# Mutating an antibody Fv against holo-[acyl-carrier-protein] synthase

The target is holo-[acyl-carrier-protein] synthase: MKILGIGVDIESVERFHGLTIKSDSQFLNKIYTKNELKYCFSHKKHAQHLAVRFAGKEAVIKAMNGVSGKIFSVKDINIINTDNGSPVVKISKIYGNARVLISLSHCHDKAIAFVVVVRD

The starting Fv, numbered sequentially along each chain (H: heavy, L: light; target residues take no prefix): VH: QVQLVESGPALVKPTQTLTLTCSFSGFSLFTARVGVSWIRQPPGKALEWLALIDGYDVKSYSSSLKTRLTISKDTSKSQVVLTMTNMDPVDTATYYCARRKVDSSGEFDPFDLWGRGTLVTVSS VL: QPVLTQPPSASGTPGQRVTISCSGSSSNLGKYYISWYQQVPGTAPKLLIYGNNKRASGVPDRFSGSKSATSASLAISGLQSEDEADYYCAALPKKIGSGGVFGGGTKLTVL

Predicted structure:
Amino acid sequence: MKILGIGVDIESVERFHGLTIKSDSQFLNKIYTKNELKYCFSHKKHAQHLAVRFAGKEAVIKAMNGVSGKIFSVKDINIINTDNGSPVVKISKIYGNARVLISLSHCHDKAIAFVVVVRD
Amino acid sequence: QVQLVESGPALVKPTQTLTLTCSFSGFSLFTARVGVSWIRQPPGKALEWLALIDGYDVKSYSSSLKTRLTISKDTSKSQVVLTMTNMDPVDTATYYCARRKVDSSGEFDPFDLWGRGTLVTVSS
Amino acid sequence: QPVLTQPPSASGTPGQRVTISCSGSSSNLGKYYISWYQQVPGTAPKLLIYGNNKRASGVPDRFSGSKSATSASLAISGLQSEDEADYYCAALPKKIGSGGVFGGGTKLTVL
């Protein structure tokens, strides 16, 4: 197994307070996938979920920057949860046998994402 | 070196469309942690923010001027472009581009780096 | 968007402490971070203070900022002749994806 890239990002949850589907749809739809928005806004406190997925997308882009130029849009990155609640990254248009691993964490005021790109 | 440089016409006639280019180097415009803004300053007067674009192509505009402004980027050329329609003598100003960068804490994003500015005169 | 009001001028003598105010049009600047910029005549603005009270890299500690619910202040202690410049506050929204607004500026004269 070979590490091809790493990325980390931290975000302030405060930056995501007050975002709504109704008033902020252009911003939200530019950044997040449909699945991500459905998940985040299913929570009463959606700001922390929006922040940590934003950090996740930033971390993926940083990790992929030196590996391949194949990620052209933040919307190509889809961060979804498995049945046990663990986050996984789905990237449309990734090539080769590379895999993207992610870990997310947040508290009331900060969100962090760590990404490793590997090849077996 | 990290820098921004404005270019465009020094003289524009009333009603014409102004096109300004900000050429940047030493940083990337690929994520939302970095953006480029246009800010203008009429001679002897205050700074006025015009527009912002970030690496995710999220755009925002001054509410009073938004119908006249368009901001875009070409990351392959490391350039940000502002167009402003229907120029008037009151639009005579020095036009700056400035970087807006999220700090290491992820919380603050001031205008941390400015170009030298380019004077645009609108005359009849 | 708030309207930021600054006094048009301020003055002091070398060694003195000077403050420059920045007042919001709304009663609450709680949704904004205040930054301060120094502009020496004929040059581009330079970041001094961000996040209400944090100094930018290379800015001497004699520059400090503060913010209350309705206003912000830039303080310059140990005033020096090279501090003669225009000073602008800016209100930058905490919310992602938004632009900012500048105050009208204050011309500081060092006597």
């Amino acid at each position: 197994m070979k590490i091809l890239g790493i990325g980390v990002d931290i975000e302030s949850v405060e930056r995501f307070h007050g975002l709504t589907i109704k008033s902020d749809s252009q911003f939200l739809n530019k950044i997040y996938t449909k699945n991500e928005l459905k998940y985040c806004f299913s929570h009463k406190k959606h700001a922390q979920h929006l922040a940590v997925r934003f950090a996740g997308k930033e971390a993926v882009i940083k990790a992929m920057n030196g590996v391949s130029g194949k990620i052209f849009s933040v919307k190509d990155i889809n961060i979804i949860n498995t049945d046990n609640g663990s986050p996984v990254v789905k990237i449309s248009k990734i090539y080769g046998n590379a895999r993207v691993l992610i870990s997310l964490s947040h508290c009331h005021d900060k969100a962090i994402a760590f990404v490793v790109v590997v090849r077996d | 070196q990290v820098q921004l440089v404005e270019s465009g016409p020094a003289l524009v006639k009333p009603t014409q469309t102004l096109t300004l280019t900000c050429s940047f180097s030493g940083f990337s415009l690929f994520t939302a942690r970095v953006g480029v803004s246009w800010i203008r300053q009429p001679p002897g007067k205050a700074l006025e923010w015009l527009a912002l674009i970030d690496g995710y192509d999220v755009k925002s505009y001054s509410s009073s001027l938004k119908t006249r402004l368009t901001i875009s980027k070409d990351t392959s050329k490391s350039q940000v472009v502002l167009t402003m329609t229907n120029m008037d003598p009151v639009d005579t100003a020095t036009y700056y581009c400035a970087r807006r960068k999220v700090d290491s804490s992820g919380e603050f994003d001031p205008f941390d780096l400015w170009g030298r500015g380019t004077l645009v005169t609108v005359s009849s | 968007q708030p309207v930021l009001t600054q006094p048009p001028s301020a003055s002091g003598t070398p060694g003195q402490r000077v403050t420059i105010s920045c007042s919001g049009s709304s009663s609450n600047l709680g949704k904004y971070y205040i930054s301060w910029y120094q502009q020496v005549p004929g040059t581009a603005p330079k970041l001094l203070i961000y996040g209400n009270n944090k100094r930018a890299s290379g800015v001497p500690d004699r520059f400090s900022g503060s913010k209350s619910a309705t206003s912000a202040s830039l303080a310059i202690s140990g005033l020096q002749s090279e501090d003669e410049a225009d000073y602008y506050c800016a209100a930058l929204p905490k919310k992602i994806g938004s632009g900012g607004v500048f105050g009208g500026g204050t011309k500081l004269t060092v006597l």

Every structure and binding outcome here comes from computation, and none from measurement.

## S to E at H:104, S to G at H:105, I to E at L:96

In CDR-H3, H:S104 grazes I10 and the H:S105 backbone hydrogen-bonds to K110. In CDR-L3, L:I96 packs against R15, F16, F27 and F54 and pairs backbones with R15.

The mutant ranks worse than the start. The heavy-chain positions keep their contacts. L:E96 gains a salt bridge to R15 but loses F16, F54 and the backbone bond, probably a poor trade in this aromatic patch.

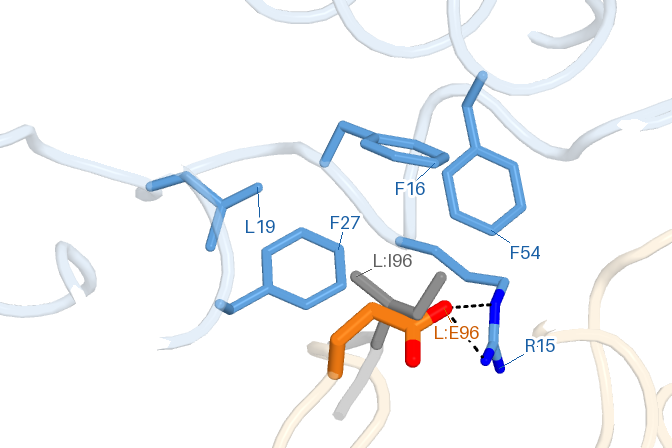
I to E at L:96 near R15, F16, F27 and F54, with the old side chain gray, the new orange and the target blue. Throughout, dashed lines are the polar contacts of just the one model drawn; some don't hold up in repeat predictions, and the text doesn't count them.

## D to P at H:57, V to T at H:58, I to V at L:96

In CDR-H2, H:D57 forms a salt bridge and backbone hydrogen bond with K30, while H:V58 rests against F27, K30 and I31. L:I96 occupies the aromatic patch.

Predicted binding is reduced. Proline, lacking both charge and a backbone NH, only brushes K30. H:T58 retains just F27, and the shorter L:V96 misses F54. Any of these losses could contribute.

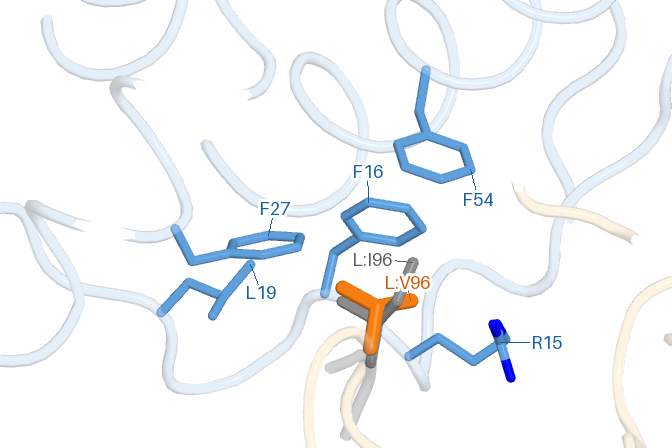
I to V at L:96 beside R15, F16, F27 and F54.

## T to N at H:31, V to F at H:58, G to S at H:106

H:T31, in CDR-H1, hydrogen-bonds to E58 and packs against it and I61. H:V58 touches F27, K30 and I31, and H:G106 pairs backbones with S12.

This mutant is inferior by the score. H:N31 keeps E58 but not I61, H:F58 reaches only F27, and H:S106 has no lasting contact. The CDR-H3 backbone may need glycine's flexibility here.

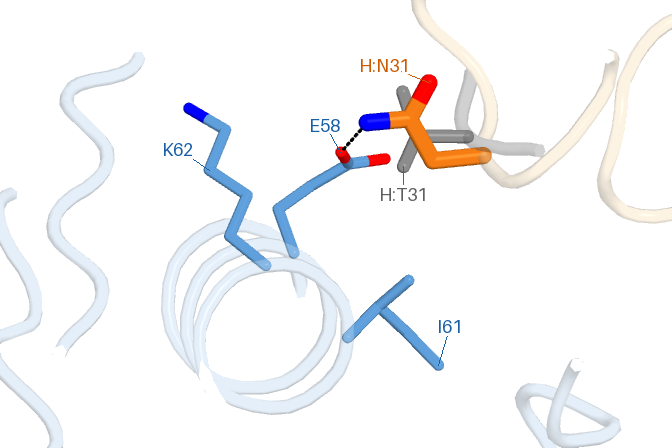
T to N at H:31 beside E58, I61 and K62.

## R to Y at H:33, D to L at H:57, G to E at H:106

H:R33 bridges to D9 and E11, bonds to the I10 backbone and packs against E58, though it lies near the positive K62. H:D57 holds K30, and H:G106 holds S12.

The mutant ranks far worse. No reliable pose emerges, so its contacts cannot be read. Removing salt bridges at two separate sites is a plausible cause.

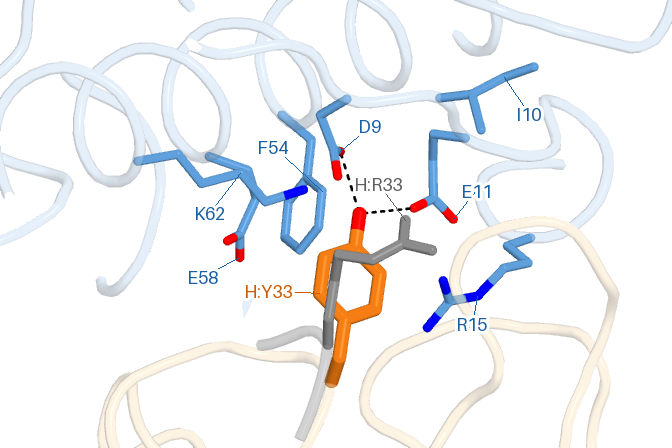
R to Y at H:33 with D9, I10, E11, E58 and K62.

## R to K at H:33, L to E at L:92, G to F at L:97

H:R33 sits between acidic partners and K62. L:L92 has no lasting target contact, and L:G97 grazes F27.

Predicted binding is improved, and this becomes the running best. H:K33 preserves both salt bridges and the I10 bond without the close approach to K62. L:F97 packs against F27, while L:E92 stays off the target. Elsewhere, H:F30 meets I61 as H:T31 leaves it, and H:V102 meets R15. Less repulsion and added aromatic packing could both help, but neither is tested alone.

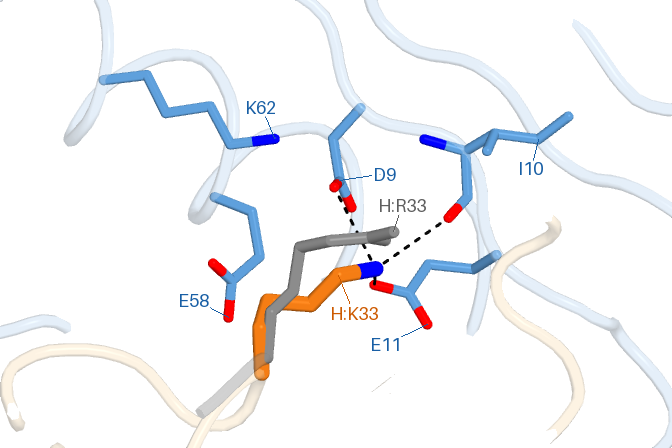
R to K at H:33 among D9, I10, E11, E58 and K62.

## T to D at H:31, D to Y at H:57, K to H at L:95

H:T31 bonds to E58 and H:D57 to K30. L:K95 lies against L19 and forms a salt bridge with D24.

These mutations are expected to hurt badly, and the model finds no dependable pose. Aspartate would put negative charge beside E58, while tyrosine and the mostly neutral histidine would each give up a charge pair.

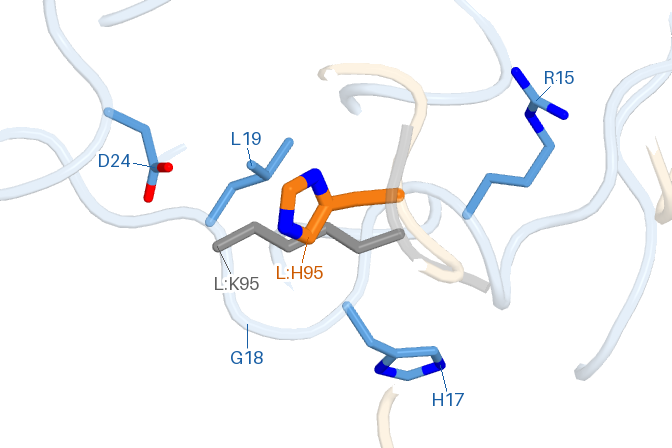
K to H at L:95 with R15, L19 and D24.

## S to G at H:105, E to H at H:107, D to W at H:109

The H:S105 backbone bonds to K110. H:E107 bridges to that lysine and touches S12, and in the running best H:D109 bridges to R15.

The mutant ranks worse. H:G105 only skims K110, H:H107 offers it a hydrogen bond, and H:W109 packs against R15. H:T31 also loses E58. These basic target residues seem to prefer acidic partners.

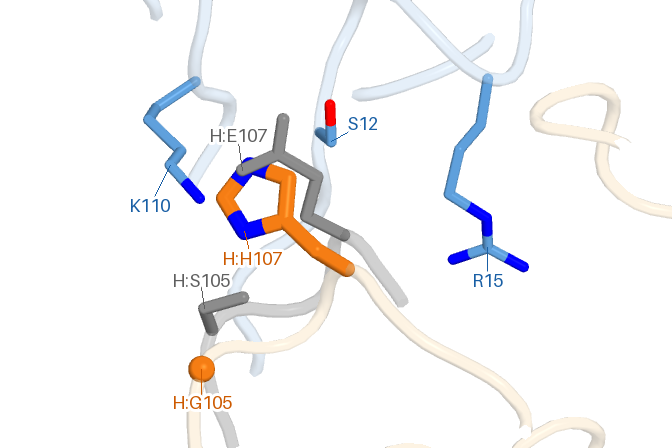
E to H at H:107 and S to G at H:105 near S12, R15 and K110.

## K to N at H:33, I to G at L:96, F to K at L:97

H:K33 pairs with D9 and E11, L:I96 fills the aromatic patch, and L:F97 lies against F27.

Predicted binding is greatly reduced. H:N33 hydrogen-bonds to D9, E11 and E58 but has no charge to offer them. L:G96 loses the packing, and L:K97 bridges to D24 while L:K95 lets go of it. The new polar contacts apparently cannot replace the lost charge pairs and hydrophobic burial.

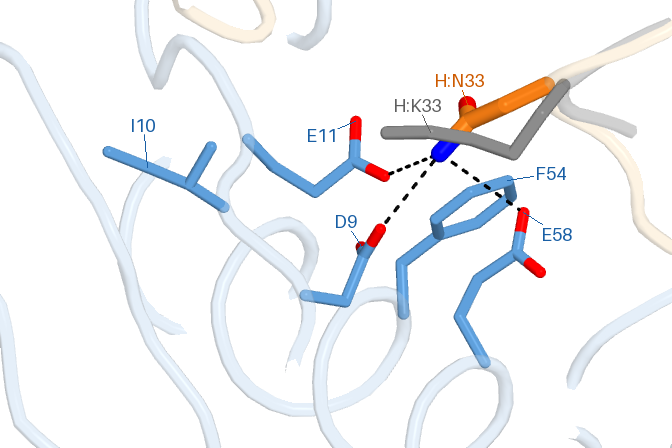
K to N at H:33 beside D9, I10, E11 and E58.

## F to Y at H:30, D to F at H:57, K to L at L:94

H:F30 packs against I61, H:D57 pairs with K30, and L:K94 rests on E14.

By the score, this mutant is far inferior. H:Y30 shifts to I71, H:F57 hardly reaches K30, and L:L94 skims E14 and R15. H:T31 loses E58 too. The missing K30 salt bridge is again a suspect.

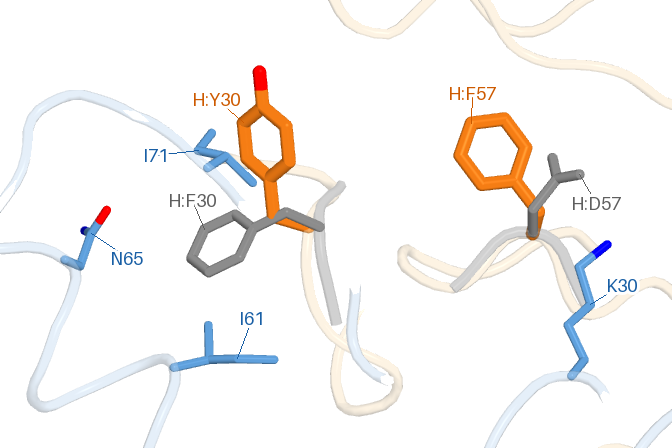
F to Y at H:30 and D to F at H:57 with K30, I61, N65 and I71.

## Y to N at H:56, D to Y at H:57, K to N at L:94

H:Y56 nestles among I31, F54, E58, I61 and V74 and hydrogen-bonds to E58. H:D57 holds K30, and L:K94 touches E14.

The mutant ranks much worse, with no trustworthy pose. Asparagine is probably too small and polar for the tyrosine's pocket, though losing H:D57 may also matter.

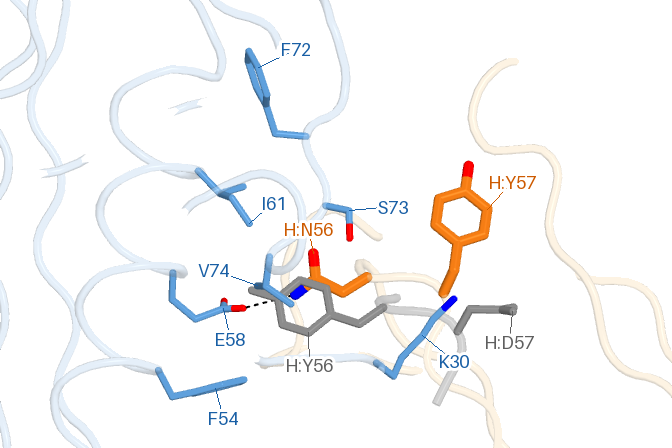
Y to N at H:56 and D to Y at H:57 with K30, F54, E58, I61 and V74.

## Y to R at H:56, V to P at H:58, D to T at H:109

H:Y56 fills its largely hydrophobic pocket, H:V58 touches F27, K30 and I31, and H:D109 pairs with R15.

Predicted binding is sharply reduced. H:R56 retains only I61 and V74 and forms no salt bridge with E58. H:P58 and H:T109 make no lasting contact. The pocket likely suits a ring with a hydroxyl better than a flexible cation.

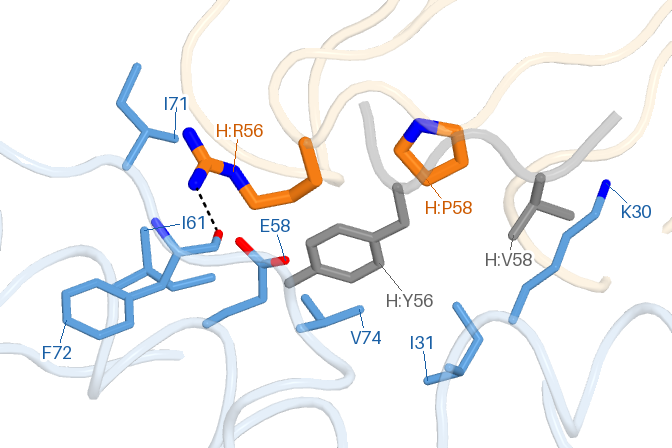
Y to R at H:56 and V to P at H:58 near K30, I31, E58, I61 and V74.

## S to L at H:104, I to V at L:96, F to L at L:97

H:S104 grazes I10, L:I96 reaches as far as F54, and L:F97 packs against F27.

This combination is expected to hurt. H:L104 adds no contact and L:L97 still meets F27, but L:V96 again falls short of F54. Isoleucine's extra carbon may matter, although valine is never tried alone.

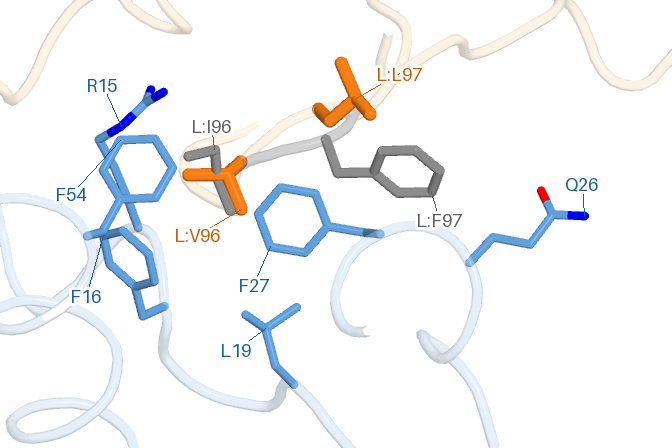
I to V at L:96 and F to L at L:97 beside R15, F16, F27 and F54.

## V to M at H:58, V to T at H:102, K to R at L:95

H:V58 touches F27, K30 and I31, H:V102 packs against R15, and L:K95 contacts L19 and D24.

The mutant is superior by the score and becomes the running best. H:M58 keeps F27 and K30, H:T102 only grazes R15, and L:R95 keeps the D24 bridge but leaves L19. H:F30 gains N65, while H:E107 moves near the like-charged E14. Since contacts are mostly lost, they do not explain the gain.

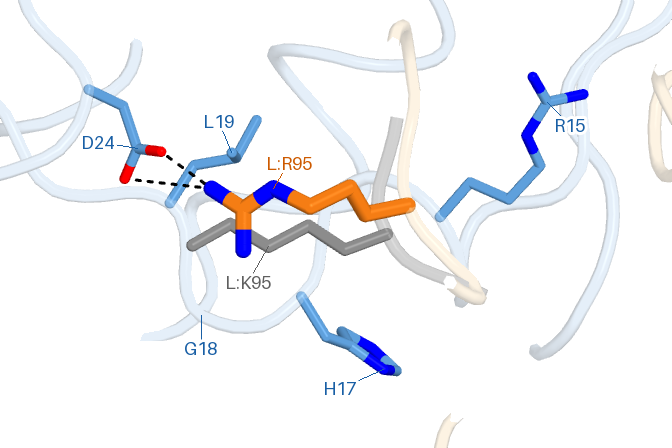
K to R at L:95 beside R15, L19 and D24.

## F to Y at H:30, A to S at H:32, T to I at H:102

H:F30 packs against I61 and N65. H:A32 touches F54 and bonds to E58 through its backbone, and H:T102 grazes R15.

It ranks worse than the running best. H:Y30 trades N65 for I71, H:S32 adds a hydrogen bond to E58, and H:I102 still only grazes R15. H:G106 loses a backbone bond to R15. The cause is unclear, though both mutants with H:Y30 rank worse.

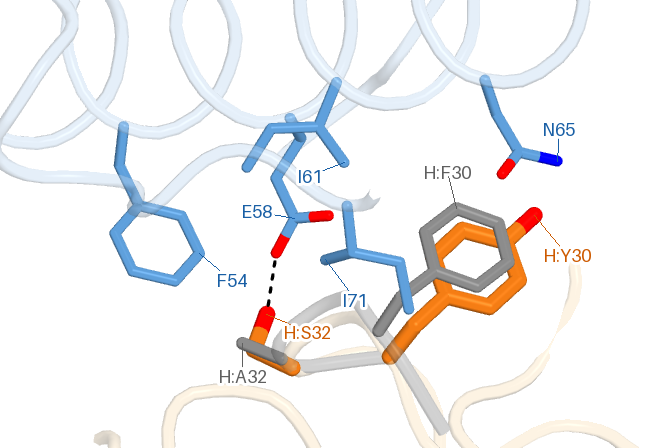
A to S at H:32 and F to Y at H:30 with F54, E58, I61, N65 and I71.

## The best design and what the target wants

The best design carries H:K33, H:M58, H:T102, L:E92, L:R95 and L:F97. It ranks far better than the start and has a confidently predicted interface.

Its sequence is: VH: QVQLVESGPALVKPTQTLTLTCSFSGFSLFTAKVGVSWIRQPPGKALEWLALIDGYDMKSYSSSLKTRLTISKDTSKSQVVLTMTNMDPVDTATYYCARRKTDSSGEFDPFDLWGRGTLVTVSS VL: QPVLTQPPSASGTPGQRVTISCSGSSSNLGKYYISWYQQVPGTAPKLLIYGNNKRASGVPDRFSGSKSATSASLAISGLQSEDEADYYCAAEPKRIFSGGVFGGGTKLTVL

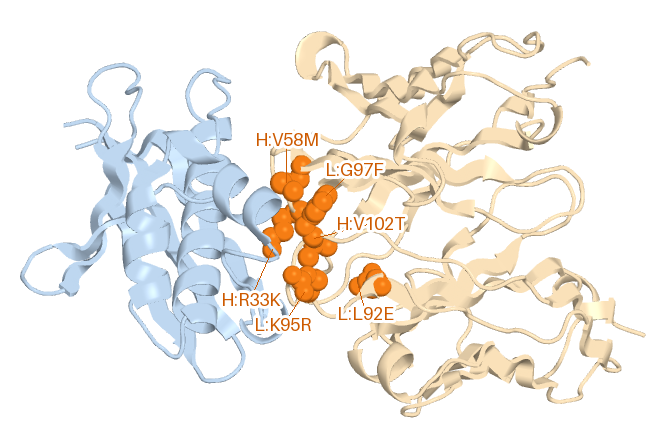
The final complex, target pale blue and binder pale orange, with side chains that differ from the start as orange spheres.

The predictions favor a hydrophobic center: tyrosine at H:56, packing in its pocket and bonding to E58, and isoleucine at L:96, reaching F16, F27 and F54. Around these, H:F30 covers I61 and N65, H:T31 and H:A32 bond to E58, and H:M58 and L:F97 cover F27.

They also favor complementary charges: lysine at H:33 for D9 and E11, a cation at L:95 for D24, and acids at H:57, H:107 and H:109 for K30, K110 and R15. Glycine appears to suit H:106.

The predictions argue against neutralizing those charges, shrinking or charging H:56 or L:96, and placing an acid at H:31 beside E58. Because every mutation comes with others, these preferences are inferences, best supported where a pattern recurs, as at H:57 and L:96.